Researcher: What is the starting design, and how does it sit?

The target is the bacterial export chaperone SecB: MKISPLQLVHLAFRRVHVAVDVDHMEVAQQDGADAHSMLEGVLIKSEVGVTLLEEDDPRGVPYLVTLRVCIDNVHGEDDRDRRFSPYLIDIEAGGKIVLGKGSERLGDPEDLIAVNGPALLWSAIRDQVANLTARMPLGYAMLPSVNFFDLKKARPAPPIPAPESALAAPVTKRKRASKAATPQP

The starting minibinder is: MEEEEIEEKFIIDFKLKGGKDFYRIEIIKFKNLNLVLIRLNKYDEEGNIKLLHMRFFLEFDYKDYQ

Modeller: Every structure and binding effect here is computed from a model of the interface, not measured. The binder's fourth strand pairs with the target strand from Ile44 to Leu52. Binder Met54, Phe56, Leu58 and Phe60 lie against target side chains including Val50, Val48, Leu151 and Trp122, while binder Arg55 forms a salt bridge with target Glu47.

Researcher: Do E45D and E59A weaken binding?

Modeller: No, predicted binding looks unaffected, so the parent sequence stays. Binder position 45 makes no lasting contact either way. Ala59 removes a charge near target Asp79 but only grazes target Lys45, where glutamate rested. The pose shifts, and those effects may cancel.

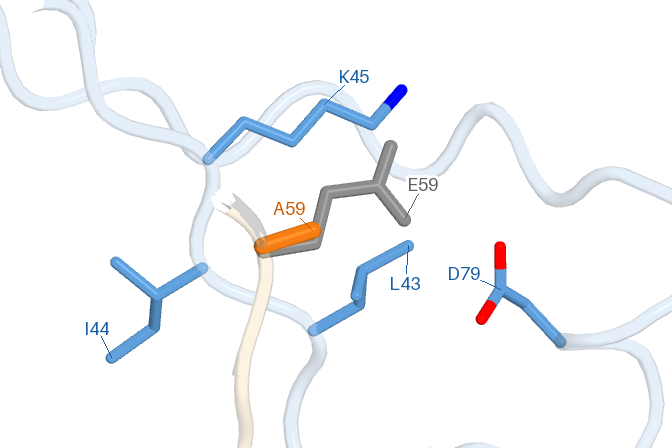
E59A near target Lys45 and Asp79, with the old side chain gray, the new one orange and target residues blue. Dashes in these pictures mark polar contacts in a single prediction; only those that persist from model to model count as bonds in the text.

Researcher: Compare F14Y, R39P and E45K with the parent sequence: which binds more tightly?

Modeller: The parent sequence, by prediction. Binder positions 14 and 45 stay off the target, while Pro39 loses arginine's contact with target Pro156 and the pose shifts. Proline lacks a backbone NH and may disturb the third strand.

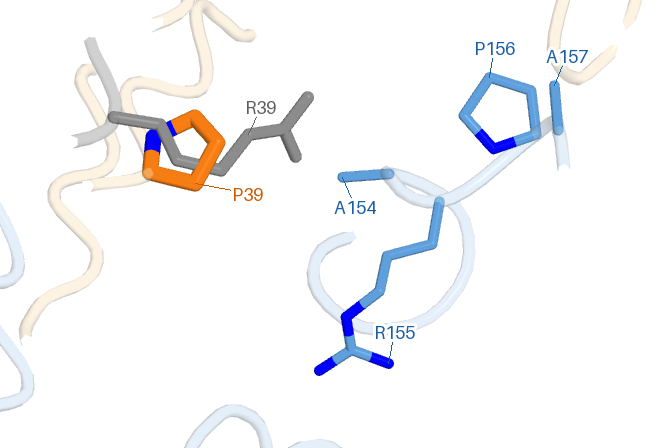
R39P near target Arg155 and Pro156.

Researcher: Does the variant with R39I and D61I retain less affinity?

Modeller: No, it is predicted to hold more, and becomes the parent sequence. Binder Ile39 keeps the contact with target Pro156. Ile61 gives up a salt bridge to target Arg82 but still touches it and adds Leu43. Nonpolar contact may suit both sites, though the pose shifts and neither mutation is isolated.

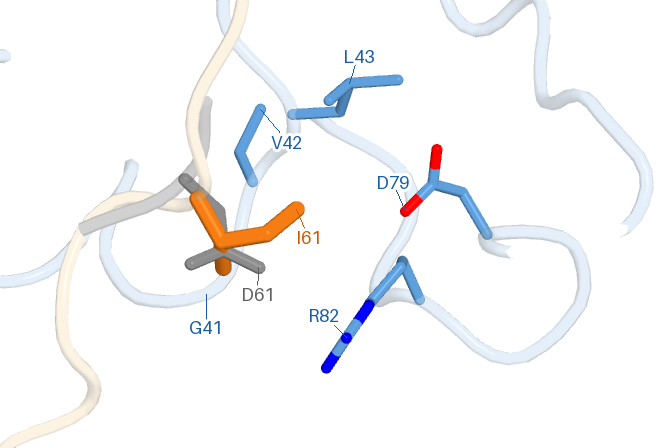
D61I near target Gly41, Leu43 and Arg82.

Researcher: What do F14W and R55D do to binding?

Modeller: They severely impair predicted binding and are dropped. Binder Asp55 loses the salt bridge to target Glu47, which would probably repel it. The binder adopts a different pose, with Trp14, formerly peripheral, against target Val48, Trp122 and Val146, the surface the fourth strand occupies in the parent sequence.

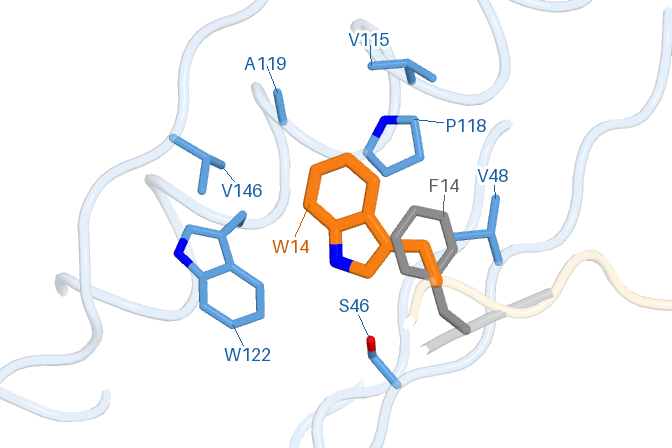
F14W near target Val48, Trp122 and Val146, with the old binder laid onto the new pose.

Researcher: With F10Q, L51Y and L52M, does it hold on as well?

Modeller: No, it is predicted to hold less well, so we keep the parent sequence. Binder Gln10 loses target Arg174, and Tyr51 trades target Glu110 for Thr51. Met52 reaches Glu110 but loses the backbone hydrogen bond to target Leu52, suggesting that the strand pairing frays.

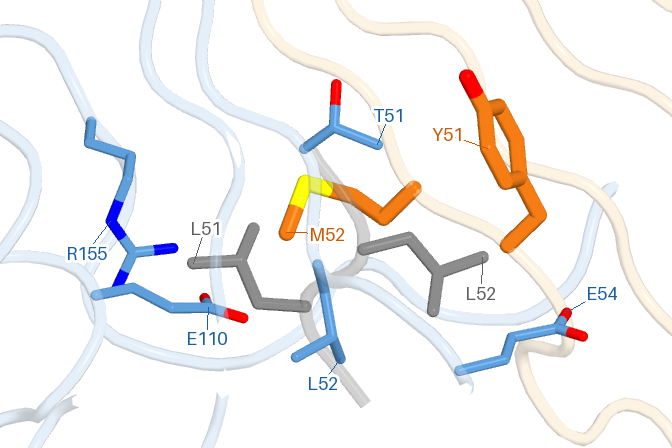
L52M and L51Y near target Thr51, Leu52 and Glu110.

Researcher: Do K9Q, F10Y and L33I weaken binding?

Modeller: No, modelled binding is about level, and they are not kept. Binder Gln9 swaps a backbone bond with target Lys175 for a hydrogen bond to Arg174. Tyr10 leaves Arg174, and Ile33 retreats from target Asp150 and Ala154, so those contacts seem dispensable.

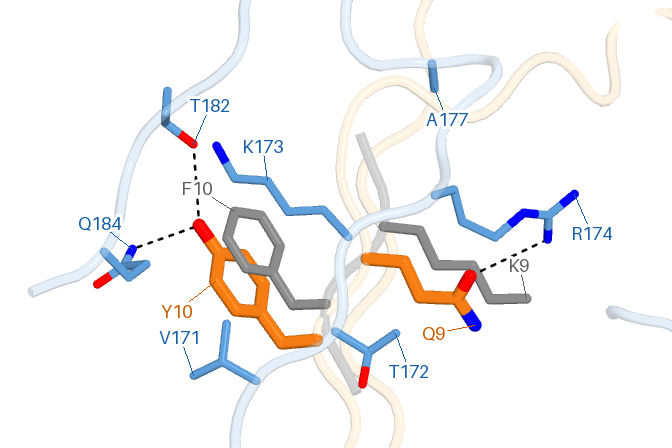
F10Y and K9Q near target Val171 and Arg174.

Researcher: Which binds more tightly, the parent sequence or the variant with F22I, F57I and L58Y?

Modeller: The predictions favor the parent sequence. Binder Ile22 hardly reaches target Leu167, while Ile57 still rests on target Glu47. Tyr58 keeps its backbone bond to target Ser46 but loses Phe148. A larger, more polar side chain may fit that greasy site poorly.

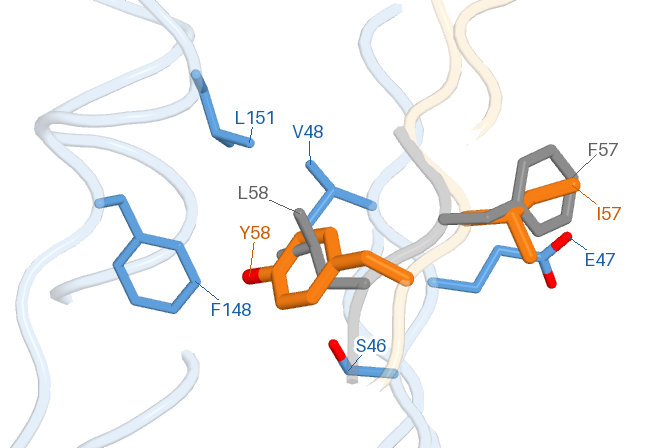
L58Y and F57I near target Ser46, Glu47, Phe148 and Leu151.

Researcher: Do E8D, I11Q and I49M leave it with less affinity?

Modeller: No, predicted affinity is similar, and the parent sequence stands. Binder positions 8 and 11 at most brush the target's tail, before or after. Met49 settles on target Pro158, where isoleucine only skimmed Pro159, without evident benefit.

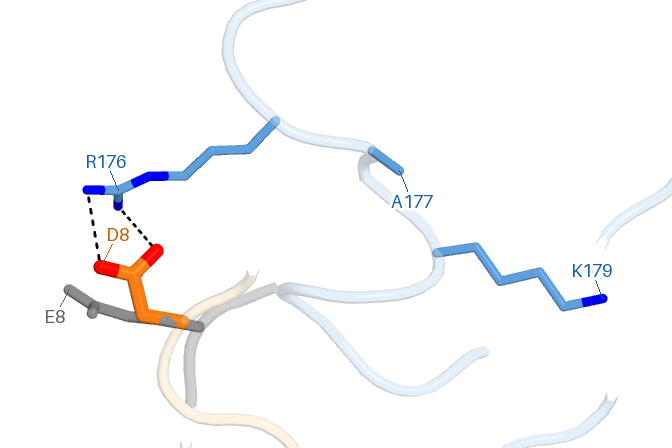
E8D near target Arg176 and Lys179.

Researcher: Explain what K15N and R24E do.

Modeller: They leave computed binding essentially unchanged and are set aside. Binder Asn15 loses lysine's contact with target Leu167. Glu24 comes just within reach of target Arg174, perhaps too loosely for the opposite charges to matter.

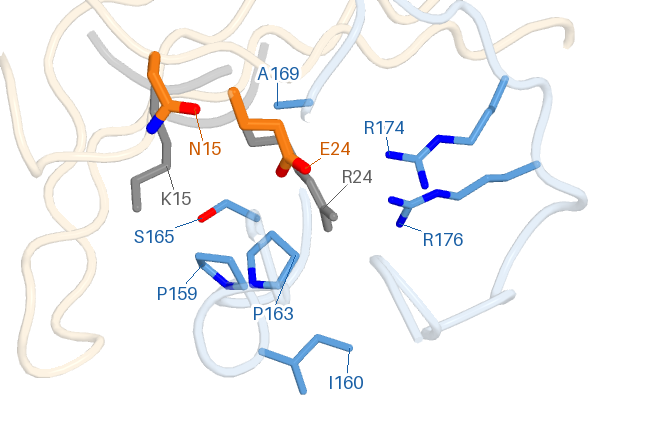
R24E and K15N near target Pro163 and Arg174.

Researcher: Does it still hold on as well with M1S, I61S and D64I?

Modeller: Yes, and even better in the prediction, making this the parent sequence. Binder position 1 stays clear of the target. Ser61 loses target Leu43 but hydrogen-bonds to Arg82. Ile64 removes a negative charge beside target Glu40, lies against it and His36, and makes a backbone hydrogen bond to Glu40. Either change could help.

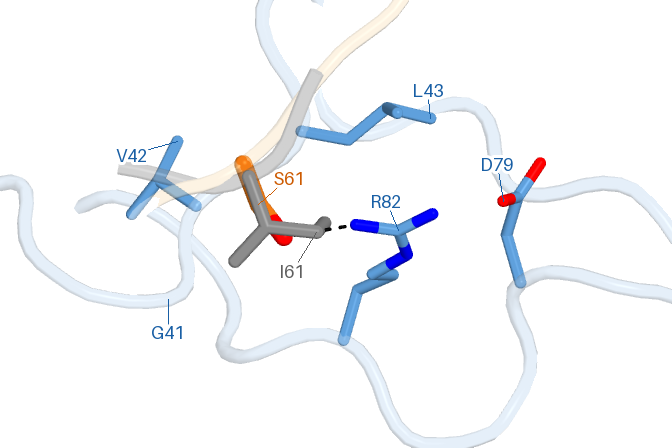
I61S near target Gly41, Leu43 and Arg82.

Researcher: Do E5R and R24K weaken binding?

Modeller: No, it is predicted to be much the same, so neither is carried forward. Binder Arg5 gains a hydrogen bond to the backbone of target Ala154, and position 24 moves from target Pro163 to Pro159. The shifted pose costs binder Leu33 and Leu35 their Ala154 contacts, possibly offsetting the gain.

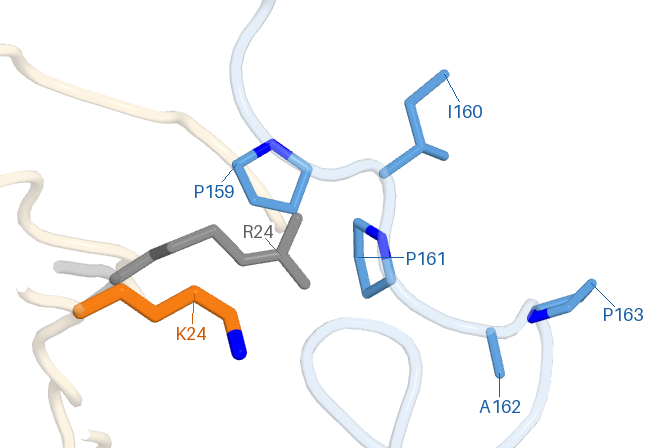
R24K near target Pro159 and Pro163.

Researcher: Compare E7Q and E8N with the parent sequence: which binds more tightly?

Modeller: Neither; they look equivalent in the model, and the parent sequence remains. Binder position 7 has no stable contact, and Asn8 loses only a glancing approach to target Arg176 and Ala177. These charges appear to contribute little.

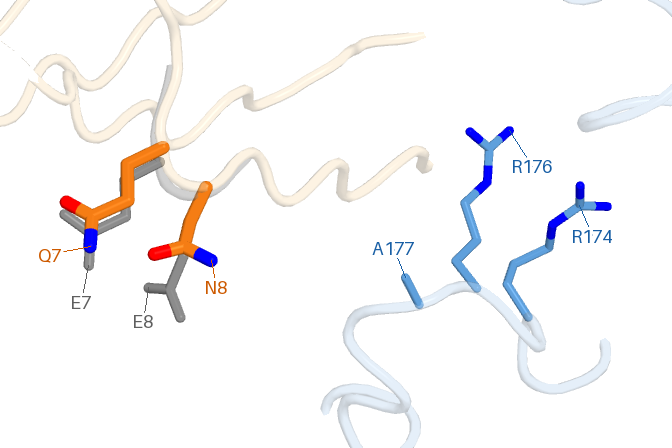
E8N and E7Q near target Arg176 and Ala177.

Researcher: Does the variant with N41M and L58W retain less affinity?

Modeller: Yes, far less by prediction, and it is discarded. Binder position 41 only skims the target's prolines either way. Trp58 keeps the Ser46 backbone bond and adds target Val48 and Phe148, but the pose shifts and binder Leu33 and Leu35 leave target Ala154. The bulky ring may force an awkward fit despite touching more.

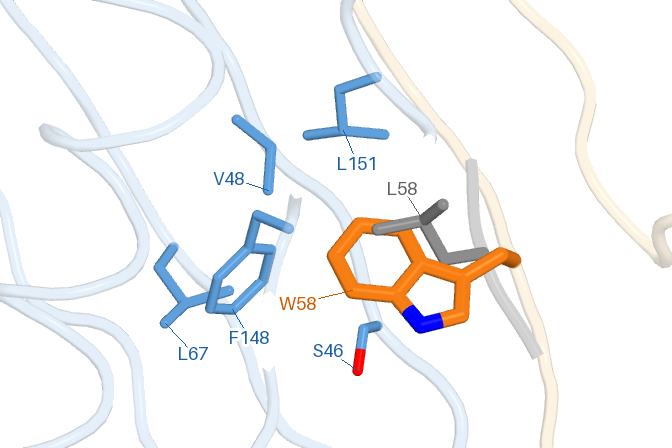
L58W near target Ser46, Val48, Phe148 and Leu151.

Researcher: What do D13E, F14M and F30H do?

Modeller: They leave predicted binding about where it is and are not adopted. Binder positions 13 and 14 have little or no contact to lose. His30 preserves phenylalanine's contact with target Ala154 and adds a hydrogen bond to its backbone, so this site seems to accept a polar ring.

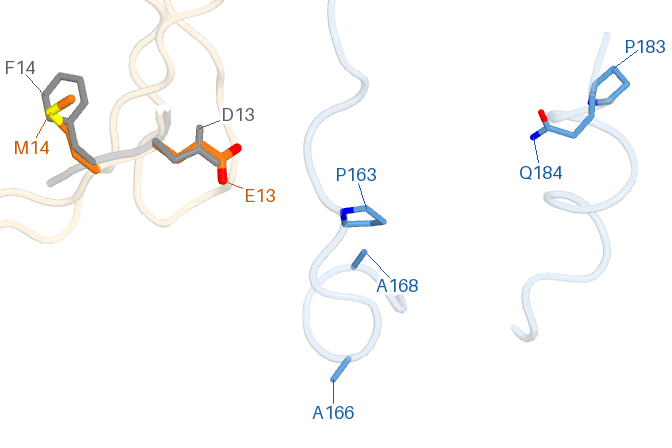
D13E and F14M near target Pro163 and Gln184.

Researcher: With E4F and N34K, does it hold on as well as before?

Modeller: Yes, the modelled hold is better, and both enter the parent sequence. Binder Phe4 covers target Asp150, Lys153 and Ala154, where glutamate touched only Lys153, although binder Leu33 and Leu35 lose contacts there. Lys34 forms a salt bridge with target Asp79, where asparagine had no partner. Broader coverage and charge pairing are both plausible causes.

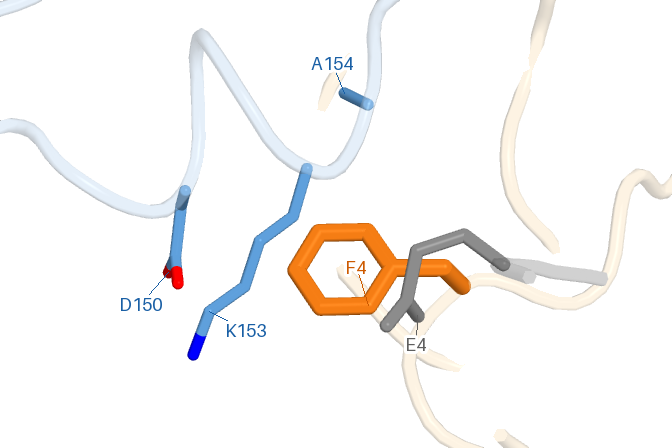
E4F near target Asp150, Lys153 and Ala154.

Researcher: Do F14I, K31F and I64S weaken binding?

Modeller: Yes, they are predicted to, so the parent sequence stays. Binder positions 14 and 31 have almost no contact. Ser64 hydrogen-bonds to target Glu40 but loses isoleucine's packing against it and His36, which suggests that this loop position benefits from nonpolar bulk.

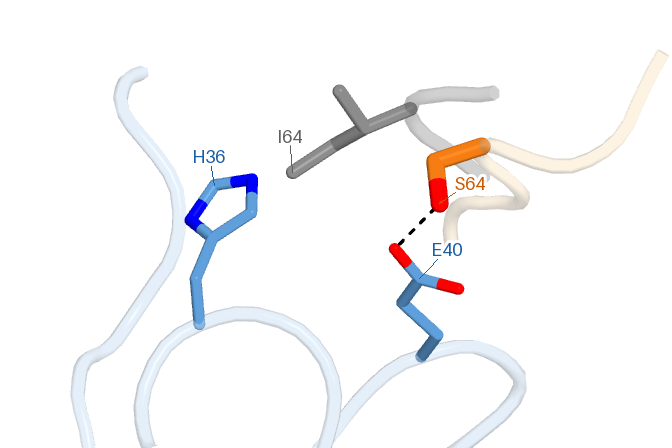
I64S near target His36 and Glu40.

Researcher: And I28T with L58Y: does that variant or the parent sequence bind more tightly?

Modeller: The parent sequence is predicted to, and is retained. Binder Thr28 loses isoleucine's contact with target Pro156. Tyr58 stays bonded to target Ser46 but no longer rests on Leu151. Either loss of hydrophobic contact could be responsible.

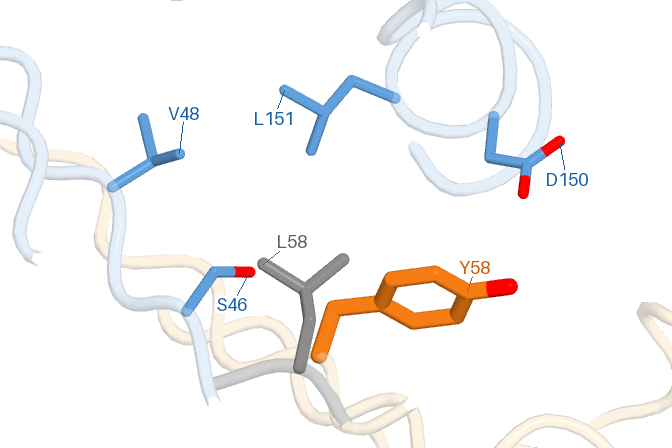
L58Y near target Ser46 and Leu151.

Researcher: Which design comes out best overall?

Modeller: The one carrying M1S, E4F, N34K, R39I, D61S and D64I. Its interface is confidently modelled, and its predicted binding is far better than the starting design's.

Its sequence is: SEEFEIEEKFIIDFKLKGGKDFYRIEIIKFKNLKLVLIILNKYDEEGNIKLLHMRFFLEFSYKIYQ

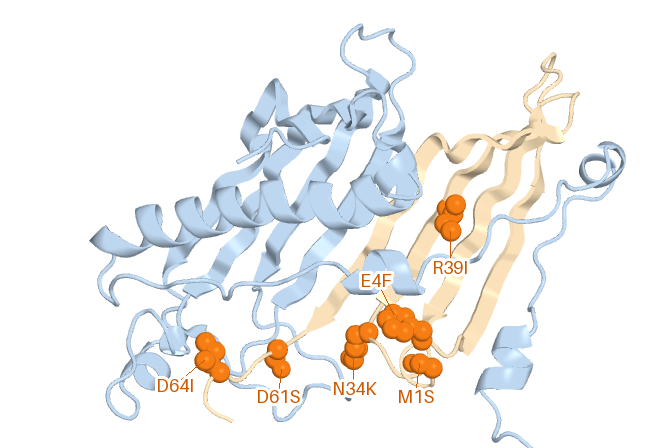
The final complex, with the target pale blue, the binder pale orange and side chains that differ from the start as orange spheres.

Researcher: What does this target want from a binder?

Modeller: The predictions favor a strand paired along target Ile44 to Leu52, with hydrophobic binder Met54, Phe56, Leu58 and Phe60, and Arg55 opposite target Glu47. Around it, they favor an aromatic at binder position 4 over target Asp150 to Ala154, lysine at 34 by target Asp79, and isoleucines at 28 and 39 on target Pro156. Position 61 accepts isoleucine or serine beside target Arg82, and 64 appears to prefer isoleucine against target His36 and Glu40. Binder contacts with the target's far tail seem to matter little.

Since the mutations come in groups, individual effects are inferred, but the predictions argue against tyrosine or tryptophan at 58, an acid at 55, proline at 39, and changes that loosen the strand pairing at 52.